# Antibody designs against a bacterial ferredoxin

The target is a bacterial ferredoxin: MTNMTHAHSHPDTCFTCAEACERCVTACLEMGDQDSKHHDLTLCIQLCRDCADICTLCGRLDARGSQFSKQFMQLCADVCEACATECEKHADHHAHCKACAEACRRCAEECRQMAN

The starting antibody Fv, numbered sequentially along each chain: VH: EVQLQQSGPELVQPGASVKISCKTSGYIEDVRFLHWVKQSHGKSLEWIGGINTRKGEASYKQSFKDKATLTVDKSSSTAYMELNSLTSEDSAVYYCATLTFDYWGQGTLVTVSA VL: DILLTQSPAILSVSPGERVSFSCRASQSVSDVLHWFQQRINGSPRLLIEYASKSASGIPSRFSGSGSGTDFTLTINSVESEDIADYYCQQSKSNPRTFGSGTKLEIK

In silico complex, binder last:
Amino acid sequence: MTNMTHAHSHPDTCFTCAEACERCVTACLEMGDQDSKHHDLTLCIQLCRDCADICTLCGRLDARGSQFSKQFMQLCADVCEACATECEKHADHHAHCKACAEACRRCAEECRQMAN
Amino acid sequence: EVQLQQSGPELVQPGASVKISCKTSGYIEDVRFLHWVKQSHGKSLEWIGGINTRKGEASYKQSFKDKATLTVDKSSSTAYMELNSLTSEDSAVYYCATLTFDYWGQGTLVTVSA
Amino acid sequence: DILLTQSPAILSVSPGERVSFSCRASQSVSDVLHWFQQRINGSPRLLIEYASKSASGIPSRFSGSGSGTDFTLTINSVESEDIADYYCQQSKSNPRTFGSGTKLEIK
Repeated sequence: MTNMTHAHSHPDTCFTCAEACERCVTACLEMGDQDSKHHDLTLCIQLCRDCADICTLCGRLDARGSQFSKQFMQLCADVCEACATECEKHADHHAHCKACAEACRRCAEECRQMAN
Repeated sequence: EVQLQQSGPELVQPGASVKISCKTSGYIEDVRFLHWVKQSHGKSLEWIGGINTRKGEASYKQSFKDKATLTVDKSSSTAYMELNSLTSEDSAVYYCATLTFDYWGQGTLVTVSA
Repeated sequence: DILLTQSPAILSVSPGERVSFSCRASQSVSDVLHWFQQRINGSPRLLIEYASKSASGIPSRFSGSGSGTDFTLTINSVESEDIADYYCQQSKSNPRTFGSGTKLEIK
């Protein structure tokens, strides 16, 4: 967030990642019967649900300046990496998986830098 | 797409300090993080540290903690690295790079003359 | 610190040949390993990110594979413009570390 006026806002990376994960879960569930023969989306759904929860909490801890924020960012980075890796397996066929993977990669990289 | 323009080559004496700049093509806050990397002649790349371009908080590899100081000037969209107490071992090309290392500056040659 | 060991130090091949570069990490970096090309007098150029994902604008002859500790960069058919040093780099943990590099020479 800049020191300038509030005329411009940058979405928080953690909350943006959580949103992308929720959209990905929803899209994957809607596709279950239509593409089940070619793609097993179970792990993608499971990891995106975990990632959405973890990123939401990470953003809240960072916003309140929690003494646990840096430690939690390390876990958040690990979960985002796992989620991104799984979503990338489906990215060529599922736009929401591609978007989720990209958001998770950005979030993981930022969390790792901020955790130190 | 981000462009990183670094300051030109430096020839300095041992014991002196040098300040290298890395100017971004857009608002530096939008880059979010910048890395600094050292490459001595004929050797691999070595990560020095990096800086959060929004908060101005820097992190360093332990071996560079007393050697390098990273700062950001948001008004000029420029990041800086200052190297102090220079020795011949500091002679190298120094790069700035974006968070995922997908964009790099052109490099700044620092030569510390004996 | 995570040590990245690249082998061999020098690869000498003819144009059109397939070449592979090896990178081994001292501990698991999962898939958070990237490959760079550096031509003489140039800045590093990202080729492959996250072990196997091609960076934007990279020719299809470049590919990457591996996970954990053992990684491979492959050029399917070497071209003269591929003369360069090649580095692996891990971003799993700080400090970020680079391999010692492999120099590609073309006969």

Every structure and every effect described here comes from a computer prediction, not from a measurement.

## Charged and polar contacts in both chains

In the starting design, which serves as the template, heavy Arg32 forms a salt bridge with target Glu110. Light Lys92 pairs with target Glu81 and makes a backbone hydrogen bond to target Arg112, despite their like charges. What do heavy R32Y and light K92T do?

Prediction: Computed binding goes down sharply, and no reliable complex emerges. Removing two positive charges that face glutamates may be the cause, though their effects cannot be separated.

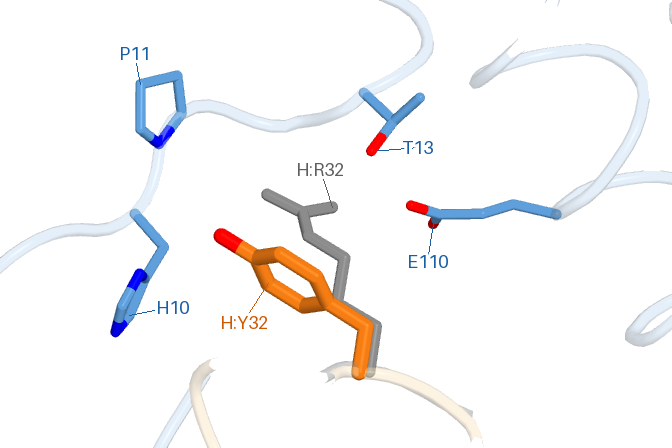
Heavy R32Y overlaid on the template pose near target Thr13 and Glu110, with the old side chain gray, the new one orange and target residues blue. Here and below, any dashes link polar atoms that lie close in one sampled model; the description keeps to bonds found in a majority of the models.

Light Val32 rests against target Glu81, and light Ser91 grazes target Glu109 and Arg112. How does a design with light V32R, light S91K and heavy R32L, at the Glu110 salt bridge, fare?

Prediction: The calculation strongly disfavors it and leaves its placement uncertain. Leucine cannot hydrogen bond to Glu110 through its side chain, and two long additions may crowd the light chain's surface.

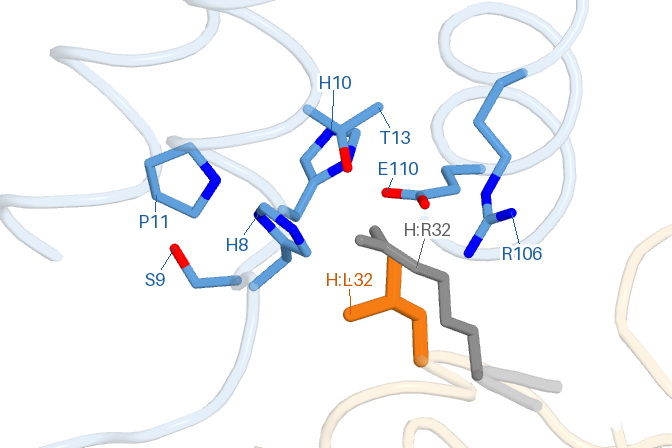
Heavy R32L with target Pro11, Thr13, Arg106 and Glu110.

Heavy Asp30 hydrogen bonds to target His10, and heavy Leu99 lies against target Glu109 and Glu110. Light Tyr50 leans on target Arg105 and hydrogen bonds to Glu109. What follows from heavy D30L, heavy L99G and light Y50N?

Prediction: Predicted affinity is far lower, with no dependable pose. Glycine and asparagine probably leave gaps around Glu109, while leucine cannot copy aspartate's hydrogen bond.

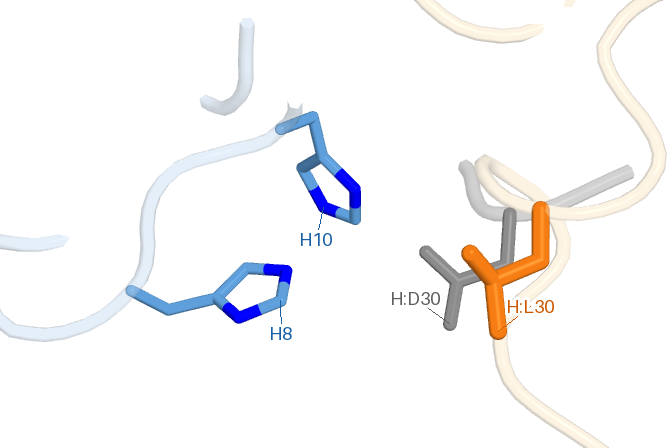
Heavy D30L overlaid on the template pose beside target His8 and His10.

## The light-chain loops

Light Asn94 only brushes target Gln113 and Asn116, while light Lys92 pairs with target Glu81. What if both become glutamine, through light K92Q and N94Q?

Prediction: Computed binding drops steeply, and the arrangement is unresolved. Glutamine can hydrogen bond but cannot form a salt bridge, making the lost lysine charge a plausible cause.

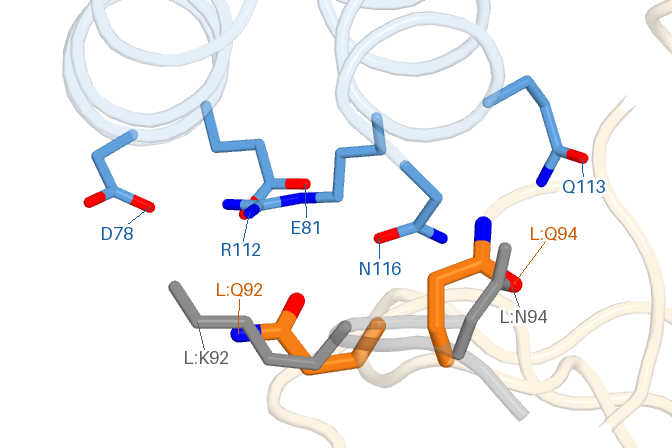
Light K92Q and N94Q with target Asp78, Glu81, Arg112, Gln113 and Asn116.

Light Asp31 hydrogen bonds to target Thr85 and forms a salt bridge with target Arg105, although it also sits near negative target Glu88. Light Tyr50 touches the same arginine. How do light D31T and Y50S compare with the template?

Prediction: They are heavily disfavored by the calculation, which finds no convincing complex. Two small hydroxyl side chains probably leave Arg105 without its charge partner or its aromatic cover.

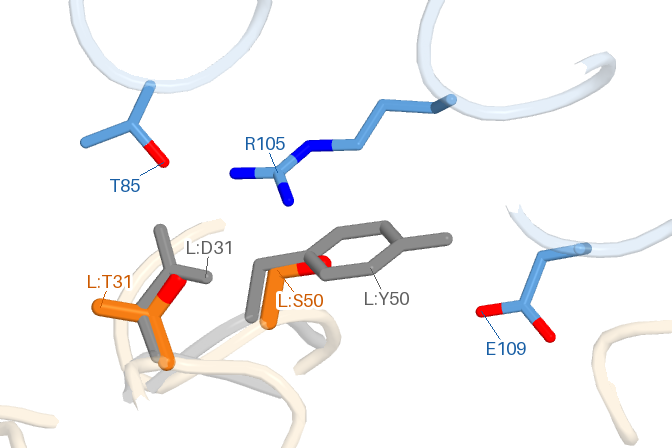
Light D31T and Y50S overlaid on the template pose near target Thr85, Arg105 and Glu109.

What happens with light D31A, at the contact with target Thr85 and Arg105, and light N94P, at the slight contact with target Gln113 and Asn116?

Prediction: The pose becomes unreliable and predicted affinity is much lower. Any relief from Glu88 repulsion may be too little to repay the lost polar bonds, and proline could also distort CDR-L3.

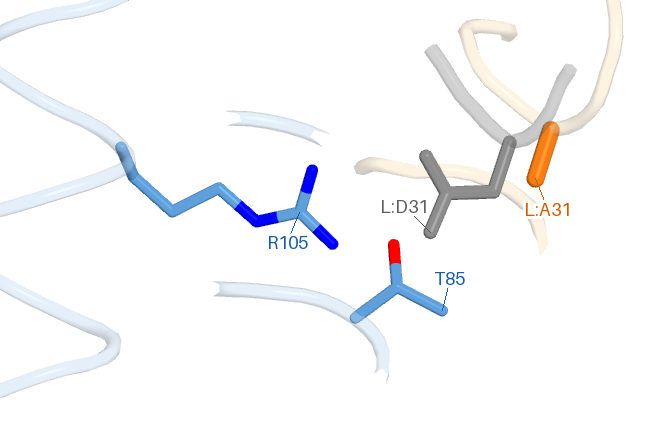
Light D31A overlaid on the template pose beside target Thr85 and Arg105.

## Heavy CDR-H1, CDR-H3 and their light-chain neighbors

Heavy D30N changes the partner of target His10, and heavy L99T changes the side chain lying on target Glu109 and Glu110. Which way does computed binding move?

Prediction: It goes far down, and the model cannot settle on a complex. Asparagine could still hydrogen bond, so the missing charge or threonine's shorter reach may matter.

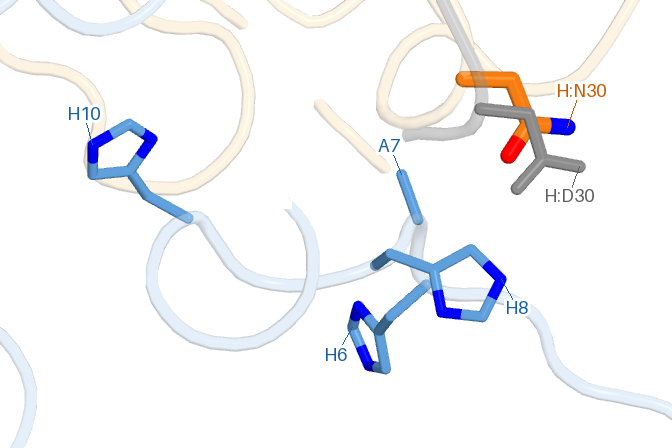
Heavy D30N with target His6, Ala7, His8 and His10.

Heavy Leu99 and light Tyr50 both touch target Glu109. What is the effect of heavy L99F with light Y50H?

Prediction: The calculation weighs heavily against the pair, and the pose is uncertain. Phenylalanine may be too broad for leucine's space, while histidine may fall short of where tyrosine's hydroxyl reaches.

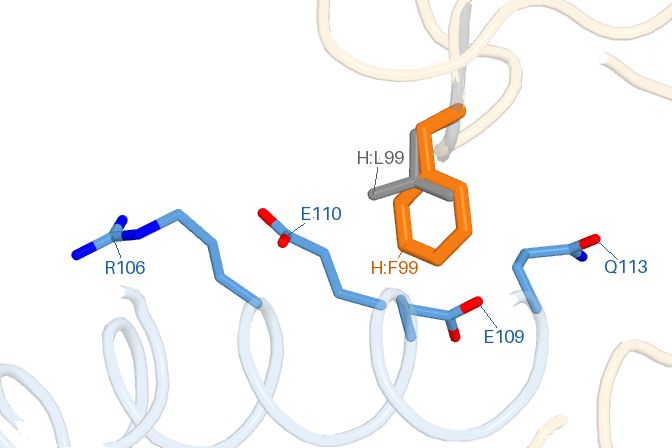
Heavy L99F overlaid on the template pose among target Arg106, Glu109, Glu110 and Gln113.

Heavy Phe33 sits against target Gln113, and light Asp31 bonds with target Thr85 and Arg105. How do heavy F33L and light D31Q fare?

Prediction: Predicted affinity is markedly lower, without a trustworthy structure. Every neutral replacement of Asp31 belongs to a disfavored design, which suggests that its charge matters. Leucine's own effect remains unknown.

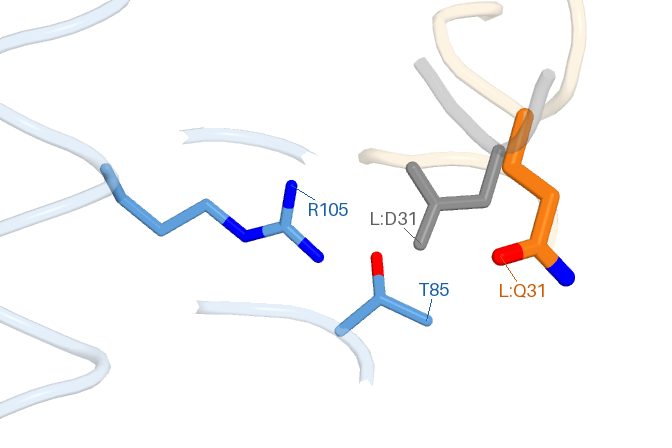
Light D31Q with target Thr85 and Arg105.

## Around target Glu109 and Gln113

Light Arg96 forms a salt bridge with target Glu109. What results from light R96K together with heavy D30W, at the hydrogen bond to target His10?

Prediction: Computed binding goes down a long way, with no clear pose. Lysine keeps the charge but lacks arginine's broad hydrogen-bonding tip, and tryptophan may be too bulky beside His10.

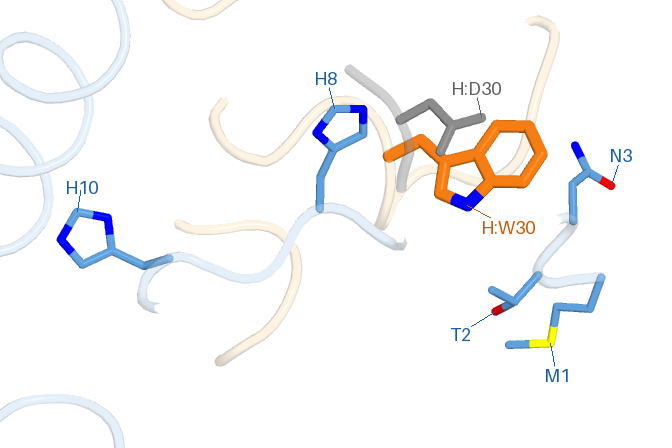
Heavy D30W with target Met1, Thr2, Asn3, His8 and His10.

Heavy Asn52 rests on target Met114, while light Lys92 and Arg96 pair with target Glu81 and Glu109, respectively. What do heavy N52W, light K92S and light R96Y do?

Prediction: This design is strongly disfavored, and its docking is unreliable. Two salt bridges become impossible, and the large indole may crowd Met114.

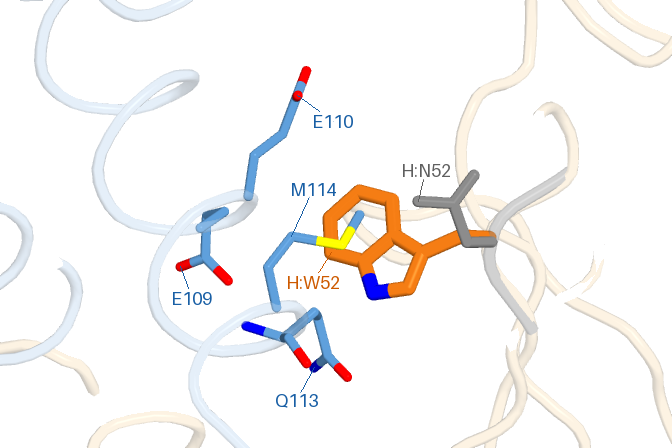
Heavy N52W overlaid on the template pose near target Glu110, Gln113 and Met114.

Light Tyr50 and Arg96 both make polar bonds to target Glu109. How does the template respond to light Y50L and R96K?

Prediction: Predicted affinity is far lower, and no credible complex forms. Leucine has no hydroxyl and lysine has a different reach, so the hold on Glu109 may loosen from both sides.

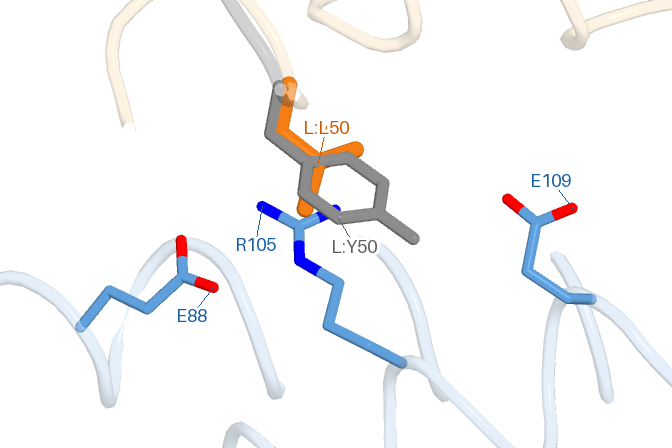
Light Y50L overlaid on the template pose near target Glu88, Arg105 and Glu109.

Heavy Ser59 skims target Gln113, and light Tyr50 spans target Arg105 and Glu109. What comes of heavy S59T with light Y50H?

Prediction: Again computed binding falls sharply, leaving the pose in doubt. Histidine appears here in two disfavored designs, hinting that tyrosine's length and hydroxyl matter, although threonine could contribute.

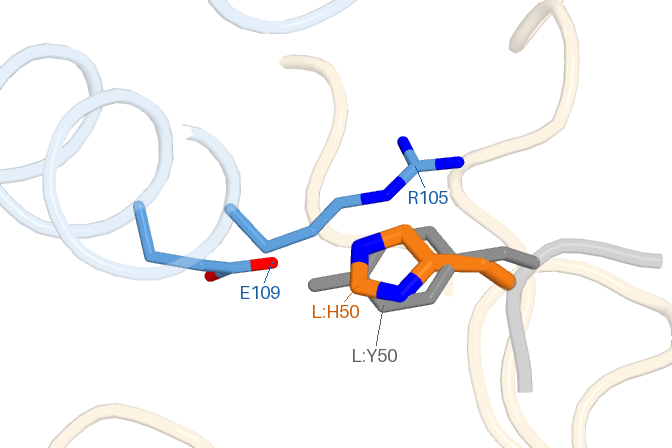
Light Y50H with target Arg105 and Glu109.

Heavy Phe33 contacts target Gln113, while light Asn94 just reaches Gln113 and target Asn116. What is the effect of heavy F33I and light N94L?

Prediction: Computed binding goes up, and this design becomes the template. Ile33 touches target Glu110 as well as Gln113, and Leu94 settles against Asn116. Heavy Arg32 gains a hydrogen bond to the backbone of target Pro11, and light Arg96 gains one to Gln113. The branched side chains may fit this helix more closely, but neither is tested alone.

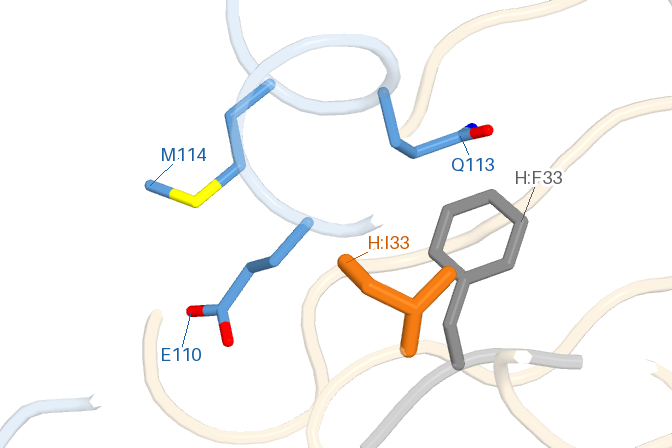
Heavy F33I with target Glu110, Gln113 and Met114.

In this template, heavy Arg32 hydrogen bonds to target Thr13 and the Pro11 backbone, and lies against target Glu110. Heavy Thr100 and light Ser91 both graze target Glu109, with Ser91 also near target Arg112. What do heavy R32Q, heavy T100L and light S91R do?

Prediction: Predicted affinity is higher, and all three replacements enter the template. Gln32 hydrogen bonds to target Thr13, Arg106 and Glu110. Leu100 presses on Glu109, and Arg91 adds packing and a salt bridge there. Heavy Arg54 picks up the Pro11 backbone bond and light Lys92 pairs with target Asp78, while light Ser30 loses a hydrogen bond to target Glu81.

Fuller contact with Glu109 plausibly helps. Position 32 evidently can do without a charge here, perhaps because glutamine's flexible amide serves several partners as tyrosine and leucine may not. The earlier design with lysine at 91 had other changes, so it does not show that arginine is superior.

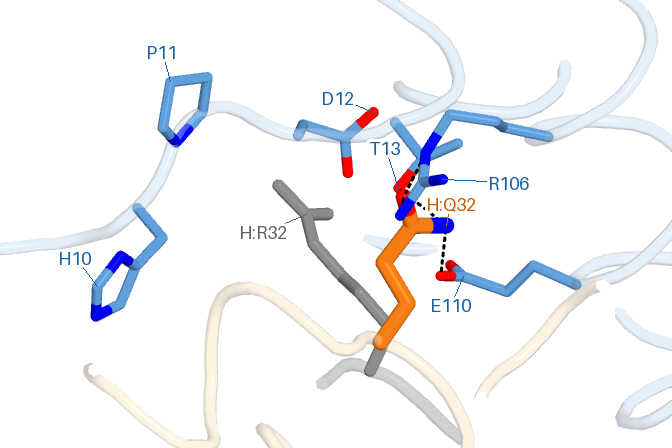
Heavy R32Q with target Pro11, Thr13, Arg106 and Glu110.

Heavy Leu99 now lies against target Arg106 and Glu109, light Tyr50 spans target Arg105 and Glu109, and light Leu94 touches target Gln113. How do heavy L99K, light Y50D and light L94T fare?

Prediction: The calculation disfavors them by a wide margin and yields no reliable pose, so the template stays. Each new charge would meet both a partner and a rival, with lysine near Arg106 and aspartate near Glu109. Lost nonpolar packing may add to the cost.

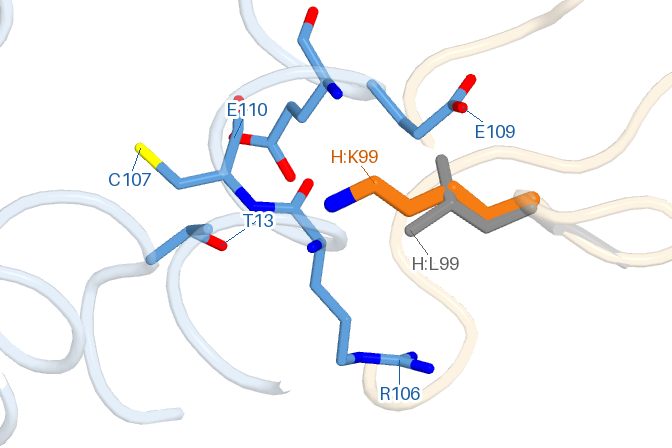
Heavy L99K overlaid on the template pose near target Arg106, Glu109 and Glu110.

## Around target Met114

Heavy Leu34 makes no consistent contact with the target, and heavy Asn52 rests on target Met114. What follows from heavy L34M and N52S?

Prediction: The pair is favored by the calculation and is carried forward. Met34 likewise has no lasting target contact, and Ser52 still touches Met114. Heavy Glu29 gains contact with target His8 and heavy Arg54 hydrogen bonds to target His10, while light Lys92 loses its bridge to target Asp78. Contacts at the replaced positions do not explain the gain, which may reflect a small shift in the loops.

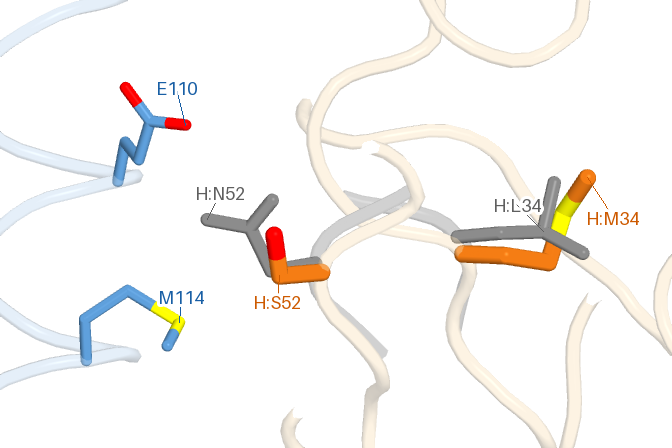
Heavy N52S and L34M with target Glu110 and Met114.

## What the target asks of a binder

This last design is the best overall, with a confidently modelled interface and far higher predicted affinity than the start. It carries heavy R32Q, F33I, L34M, N52S and T100L, and light S91R and N94L.

Its sequence is: VH: EVQLQQSGPELVQPGASVKISCKTSGYIEDVQIMHWVKQSHGKSLEWIGGISTRKGEASYKQSFKDKATLTVDKSSSTAYMELNSLTSEDSAVYYCATLLFDYWGQGTLVTVSA VL: DILLTQSPAILSVSPGERVSFSCRASQSVSDVLHWFQQRINGSPRLLIEYASKSASGIPSRFSGSGSGTDFTLTINSVESEDIADYYCQQRKSLPRTFGSGTKLEIK

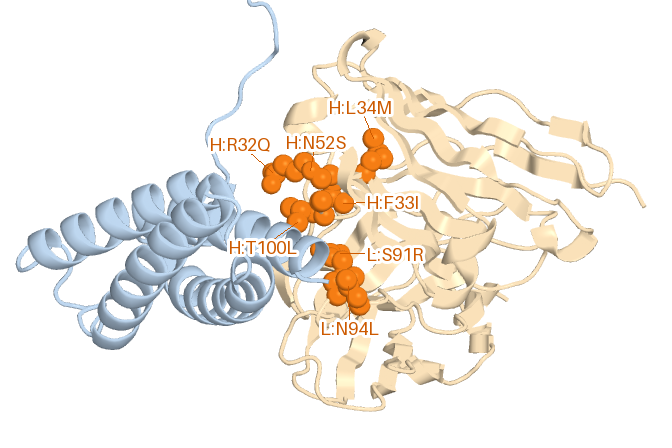
The final complex, with the target pale blue, the binder pale orange and side chains that differ from the start shown as orange spheres.

The predictions favor surrounding target Glu109 with both charge and packing: arginines at light 91 and 96, tyrosine at light 50, and leucines at heavy 99 and 100. They also favor keeping light Asp31 opposite target Arg105 and Thr85, and light Lys92 opposite target Glu81. Heavy Lys55 and Glu57 add salt bridges to target Asp62 and Lys70, though neither is varied.

Along target Glu110, Gln113, Met114 and Asn116, the favored designs use branched nonpolar side chains at heavy 33 and light 94, and a small one at heavy 52. A polar glutamine at heavy 32 links target Thr13 and Glu110, while heavy Tyr27, Glu29 and Arg54 meet the target's His8 to Pro11 loop.

The calculation disfavors designs that neutralize light Asp31 or Lys92, replace light Tyr50, light Arg96, heavy Asp30 or heavy Leu99, or put tryptophan at heavy 52. Because every design combines replacements, these are patterns across combinations, and no single residue's effect is isolated.